A minibinder against eukaryotic translation initiation factor 2D

The starting design is a three-helix minibinder of 64 residues, lying with its second and third helices against eukaryotic translation initiation factor 2D from Schizaphis graminum.

The target sequence, possibly a single domain: MHRTEISVLNTDTKKNLKKKINNIEMTVNNRSGNKKVTLVNNLELYGVDVLKFSKECQHGVAASTTINDIPNAQNRQVQIQGSQVPFVYKLLTDQYKIPAKFIRGHETYIKKQKK

The starting binder: MTIKEIKELFKKLPSKEAKEGFMNLFWDFADDIEDGDPKKIKKAKKSFEKQFDNFKKLAEKEQS

Folding the sequences together gives this model.
Amino acid sequence: MHRTEISVLNTDTKKNLKKKINNIEMTVNNRSGNKKVTLVNNLELYGVDVLKFSKECQHGVAASTTINDIPNAQNRQVQIQGSQVPFVYKLLTDQYKIPAKFIRGHETYIKKQKK
Amino acid sequence: MTIKEIKELFKKLPSKEAKEGFMNLFWDFADDIEDGDPKKIKKAKKSFEKQFDNFKKLAEKEQS
């Protein structure tokens, strides 16, 4: 079985990594007045090129994007004008094939069961 | 892709965080394979191939 060969590599590491899951996080914040922004963290942890991702969002929702450096993080944050969680979620799960279990913020936005 | 290719890509990843994310996806893939459902296995293989390619391209860009 393919899994048996793989598990020989990092059995102890596998258990520890499952306990320390860093998820992609989507958050909608109010910046000033009625303006909303969507913040997406930890994209690079899952193989997402933030420059390409930013352009895909910009063209997909016709909104401004910015790439922010996070002081205590080793990866960058993508900022998208507006409330864009449904678009971002679909892009990550459909195009990048990232399982929903590694993406946070969709349930808060939709107020539905987690997936 | 092969187990050797997976190991080689893991070594080339540019950060500890990327290595952790790749391993998270890898173990999720391995769990789906172990489950034994043929439809889940087919989907898991297709998804992991895309994820592997995403990481490979990211690692190549860091090398310039």
């Amino acid at each position: 079985m393919h899994r048996t060969e793989i598990s020989v590599l990092n059995t102890d590491t596998k258990k520890n990594l499952k306990k320390k899951i860093n998820n992609i996080e989507m958050t909608v914040n109010n910046r000033s007045g009625n303006k909303k922004v969507t913040l997406v963290n930890n994209l690079e942890l899952y193989g997402v090129d933030v420059l390409k991702f930013s352009k895909e969002c910009q063209h997909g929702v016709a909104a401004s994007t910015t790439i922010n450096d996070i002081p205590n993080a080793q990866n960058r944050q993508v900022q998208i004008q507006g409330s864009q969680v449904p678009f971002v979620y679909k892009l990550l799960t459909d195009q990048y094939k990232i399982p929903a279990k590694f993406i946070r913020g969709h349930e808060t936005y939709i107020k539905k069961q987690k997936k | 892709m092969t187990i050797k290719e997976i190991k080689e890509l893991f070594k080339k990843l540019p950060s500890k965080e990327a290595k952790e994310g790749f391993m998270n996806l890898f173990w999720d893939f391995a769990d789906d394979i172990e489950d034994g459902d043929p439809k889940k296995i087919k989907k898991a293989k297709k998804s992991f191939e895309k994820q592997f390619d995403n990481f490979k391209k990211l690692a190549e860009k860091e090398q310039s």

Every structure and outcome here is a computed prediction, with nothing measured at the bench.

On binder helix 2, L25 rests against the target's Y46, P99 and F102, and D28 pairs with target K101. On helix 3, F55 covers target L45, Y46 and G47, while K61 pairs with target D49. Each mutant is made from the best design so far, the parent, and its mutations carry forward only if it replaces that parent.

We begin with Q51H, F55P and K61N, altering residues that meet target K97, the L45–G47 stretch and D49. Affinity is estimated to be far lower than the parent's, and no reliable pose emerges. Proline probably disrupts helix 3, and the lost charge may add to the damage.

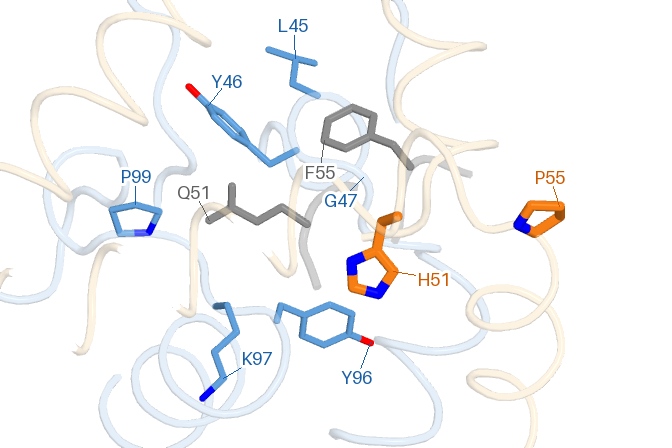
F55P and Q51H laid onto the parent's pose near target Y46 and K97, with old side chains gray, new ones orange and target residues blue. Each close-up shows one of several predicted models, with close polar atoms joined by dashes; the text follows the consensus of the predictions, so the two can differ.

Next come A18T, F29Y, Q51I and F55Y. Binder A18 and F29 contact little, Q51 hydrogen-bonds to the backbone of target K97, and F55 covers target L45–G47. The predicted hold is stronger, and this becomes the parent. Y55 keeps the ring's packing and adds a hydrogen bond to the target's L45 backbone, while I51 still lies against K97. Either could contribute.

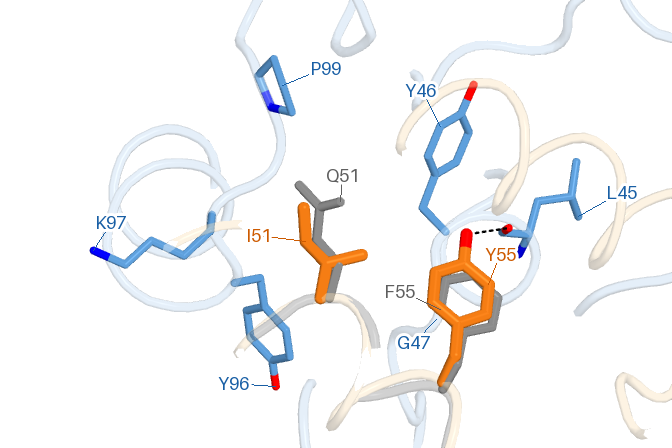
F55Y and Q51I beside target L45, Y46, G47 and K97.

I6Y, K50D and L58Q change residues resting on target L9, K97 and G47, respectively. In the model, this mutant performs worse than the parent. All three contacts persist, and Q58 even bonds to the backbone of target E44, so the contacts leave the loss unexplained.

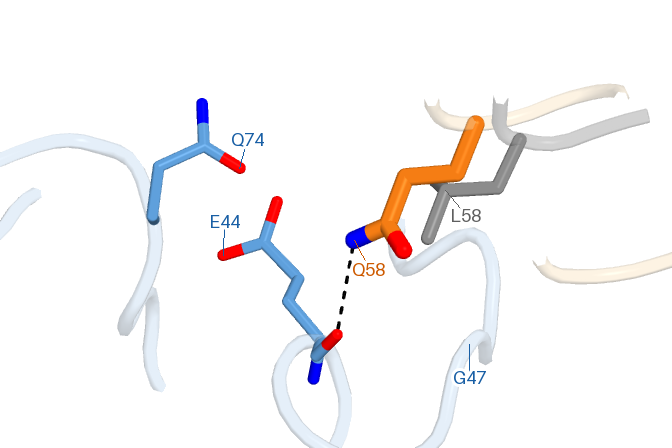
L58Q with target E44, G47 and Q74.

With F10R, E20S and D28K, the old residues respectively touch target T13, graze L17 and K20, and pair with K101. Predicted affinity slips. R10 finds no lasting partner, and K28 sits against target K101, plausibly turning attraction into repulsion.

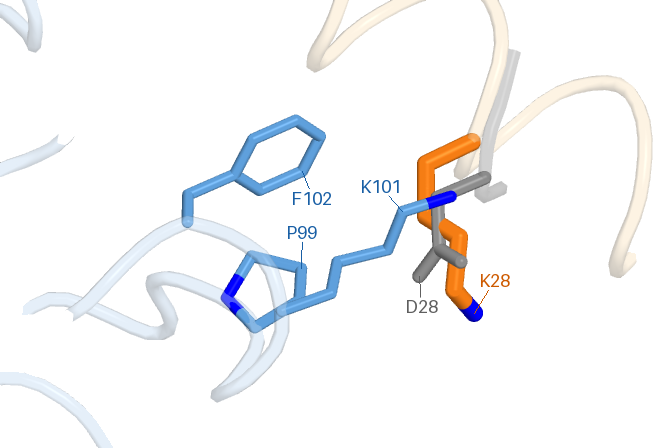
D28K beside target P99, K101 and F102.

E17W, M23Y and F26Q run along helix 2, where E17 meets target L45 and Q74, M23 meets target N10, T13 and L17, and F26 covers target I6 and L9. Estimated affinity is far below the parent's. The binder shifts, W17 leaves target L45, and Y23 and Q26 keep only part of the old packing. Thinner nonpolar contact may be responsible.

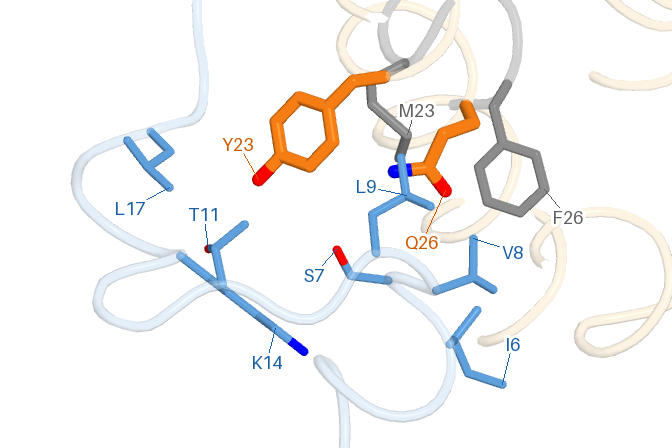
M23Y and F26Q near target I6, L9 and L17.

K16R, E17P and N24G replace a free lysine, the glutamate on target L45 and Q74, and an asparagine that touches target I21 and F102 and hydrogen-bonds to Y46. The modelled hold is weaker. The pose moves, P17 lies by target Q74 and N75, and G24 only brushes target I21. Glycine may cost both packing and helix stability.

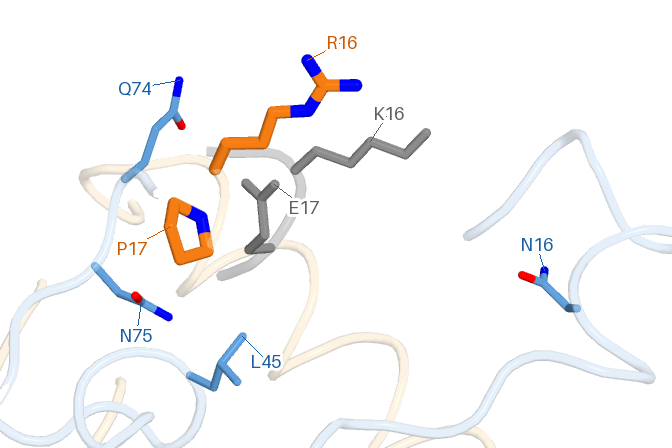
E17P and K16R near target L45, Q74 and N75.

Now take E20N, L25F, F26H and K61E. Binder E20 is peripheral, but L25 sits on target Y46, P99 and F102, F26 on target I6 and L9, and K61 on target D49. The mutant is predicted to perform far worse, with no dependable placement. Crowding at position 25, polarity at 26 and charge repulsion at 61 are all candidates.

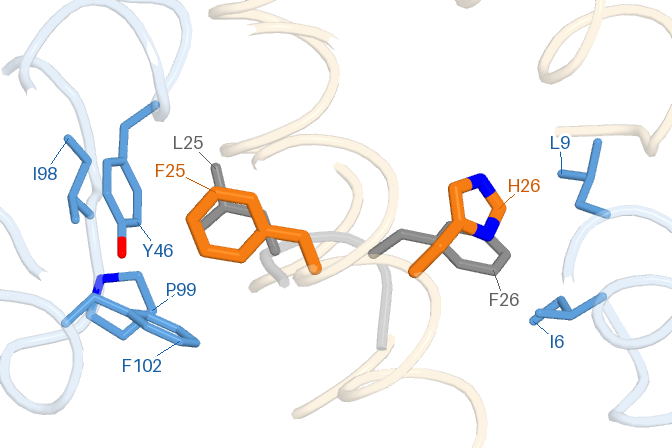
L25F and F26H with target I6, L9, Y46, P99 and F102.

K7R, E20D, F26Y and Y55H alter, in turn, contacts with target L9, the edge of L17 and K20, the I6 and L9 pair, and L45–G47. Computed affinity falls. R7 and Y26 let go of target L9, and H55 leaves target L45 to bond with the G47 backbone. Both nonpolar patches seem less well covered.

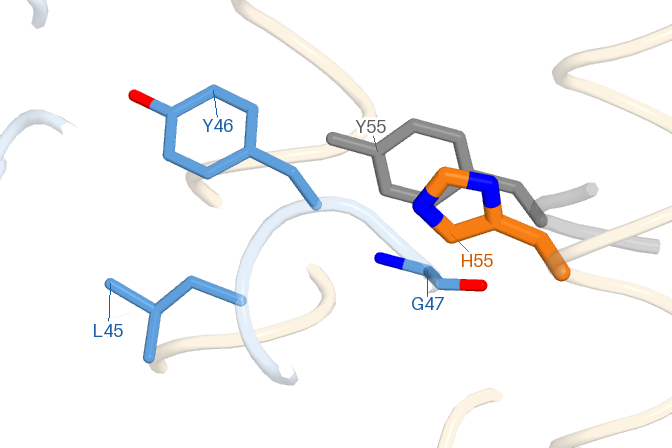
Y55H against target L45, Y46 and G47.

In E20D, G21V and S47A, the old glutamate skims target L17 and K20, the glycine hardly reaches L45 and Y46, and the serine touches K97. Affinity is estimated to be higher, making this the parent. V21 now packs against target L45 and Y46, D20 meets target L17, and A47 stays on target K97. Valine plausibly fills a gap, though its effect is not isolated.

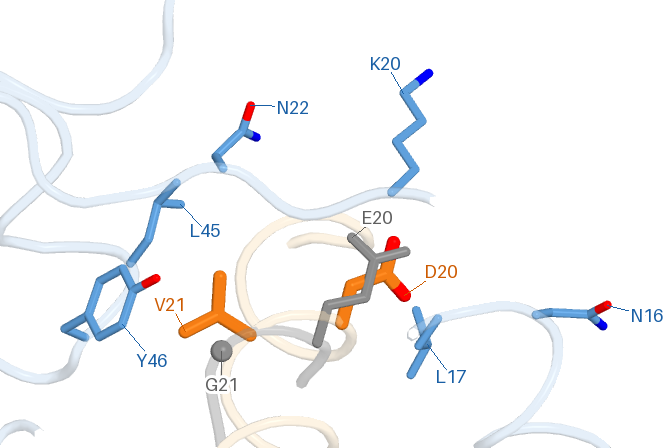
G21V and E20D near target L17, L45 and Y46.

W27E, D28H and E34K remove a ring spanning target N10, T13, K14 and L17, the salt bridge to K101, and a glancing contact with R3. The predicted hold is essentially unchanged, so the parent stays. E27 retains only target N10, while H28 hydrogen-bonds to target K101. The tryptophan may be dispensable, or new contacts may compensate.

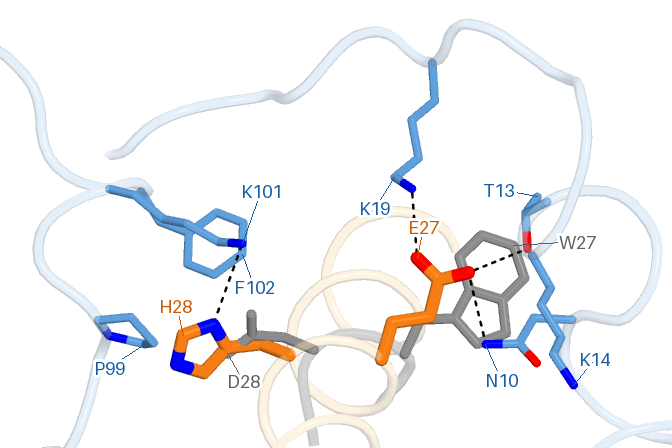
W27E and D28H with target N10, K14, K101 and F102.

D20Q, Y29L, E34Q and K61Q affect the contact with target L17, faint ones with M1 and R3, and the bridge to D49. This mutant fares worse than the parent in the prediction. Q20 and Q61 only graze the target, suggesting that the lost packing or ion pair matters.

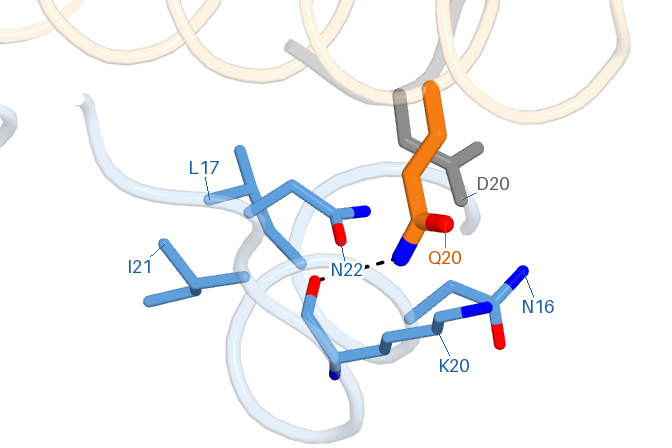
D20Q among target N16, L17, K20, I21 and N22.

For T18V, N24E and W27E, the parent has T18 on target L45, N24 on target L17, I21 and F102, and W27 between target N10 and L17. Expected affinity is about preserved, and the parent is kept. V18 and E24 make broadly similar contacts, while E27 moves to target I6 in a shifted pose. New salt bridges from binder D31 and E34 to target R3 may offset the missing ring.

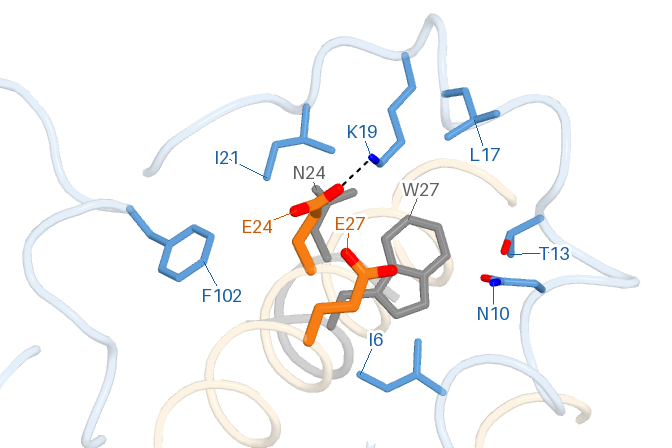
W27E and N24E near target I6, L17, I21 and F102.

K45R, K61R and Q63N all lie on helix 3, where K45 brushes target M1, K61 pairs with target D49, and Q63 has no regular partner. Estimated affinity is higher, and this becomes the parent. R61 keeps the salt bridge and also packs against D49, while the other two gain nothing. Arginine's broad charged group may help, though binder I33 also newly reaches target I6.

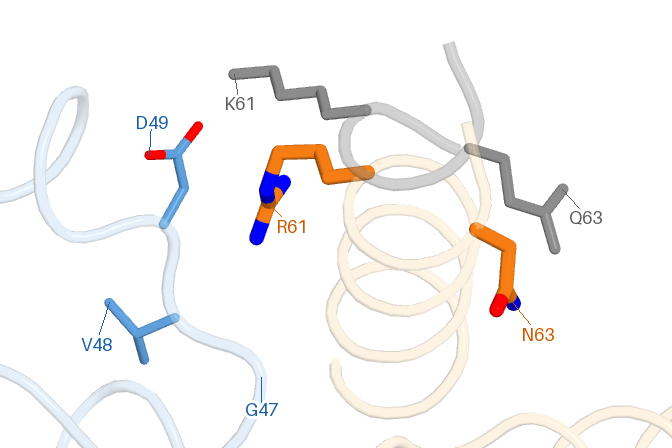
K61R and Q63N with target G47, V48 and D49.

M23L, R45H and Y55F replace a now disengaged methionine, an arginine skimming target M1, and the tyrosine bonded to target L45. The modelled hold is much the same, and the parent stands. L23 touches target N10, and F55 keeps the packing without the hydrogen bond, suggesting that the ring matters more than its hydroxyl.

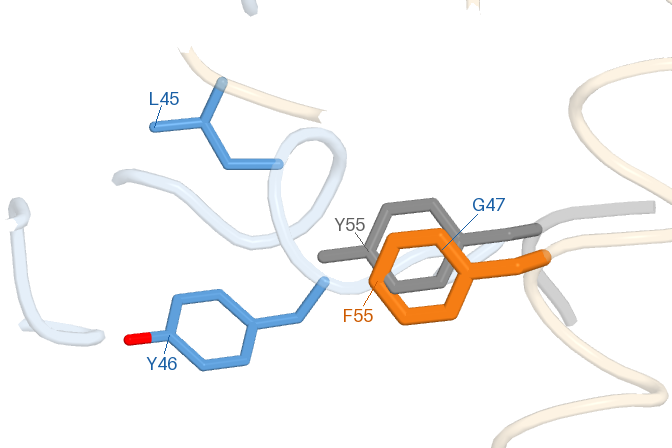
Y55F against target L45, Y46 and G47.

T18S, F26S and I33V shorten residues that respectively graze target L45, cover I6 and L9, and touch I6. Predicted affinity drops. S18 remains marginal, S26 scarcely reaches its old partners, and V33 leaves target I6, so lost nonpolar packing is a likely cause.

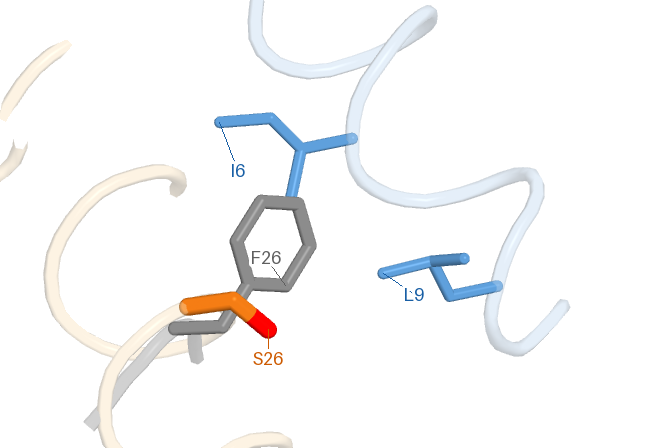
F26S beside target I6 and L9.

With E17P, F26I, A30R and I51L, the old E17 is at the interface's edge, F26 and A30 share target I6, F26 also meets target L9, and I51 lies on target K97. Affinity is estimated to be close to the parent's, which stays. I26 loses steady contact, but P17, R30 and L51 pick up target L45, N10 and I98, respectively, perhaps balancing it.

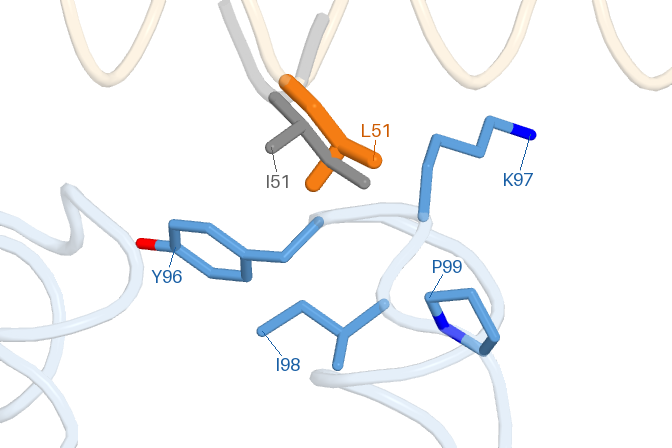
I51L beside target Y96, K97, I98 and P99.

E17I, L25S, Y55F and R61Q change that peripheral glutamate, the leucine on target Y46, P99 and F102, the tyrosine on L45–G47, and the arginine on D49. The predicted hold is far weaker, and the binder's position becomes uncertain. Since Y55F was tolerated earlier, losing the leucine and the charge seems the likelier explanation.

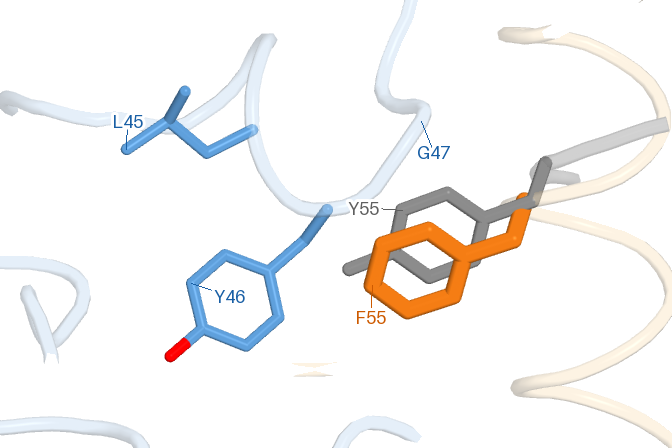
Y55F with target L45, Y46 and G47.

The best design overall carries A18T, E20D, G21V, F29Y, K45R, S47A, Q51I, F55Y, K61R and Q63N. It is predicted to bind far better than the start, through a confidently modelled interface.

Its sequence: MTIKEIKELFKKLPSKETKDVFMNLFWDYADDIEDGDPKKIKKARKAFEKIFDNYKKLAERENS

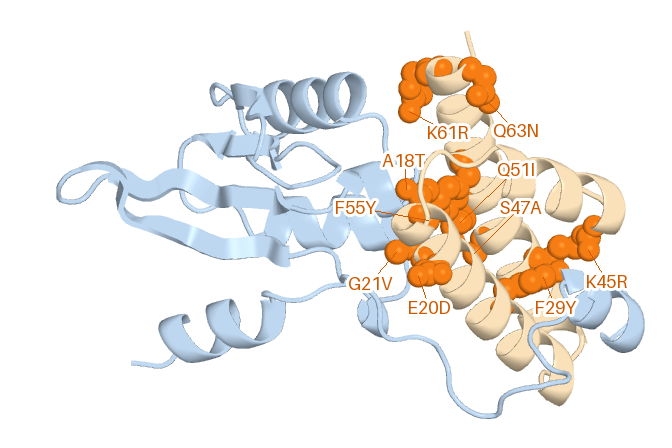
The final complex, with the target pale blue, the binder pale orange and side chains that differ from the start as orange spheres.

Because the mutations came in groups, the preference at each position is an inference. The predictions favor nonpolar cover around target L45, Y46, P99 and F102, supplied by valine at binder position 21, leucine at 25 and tyrosine or phenylalanine at 55. Around that core they favor a positive residue at 61, preferably arginine, facing target D49, an acid or hydrogen-bonding partner at 28 for target K101, and an aliphatic residue at 51 along target K97. Position 26 does best when hydrophobic, with phenylalanine covering target I6 and L9, whereas 27 is more forgiving. They disfavor proline in the middle of helix 3, glycine at 24, a much larger or smaller residue at 25, polar groups at 26, lysine at 28 and loss of the positive charge at 61.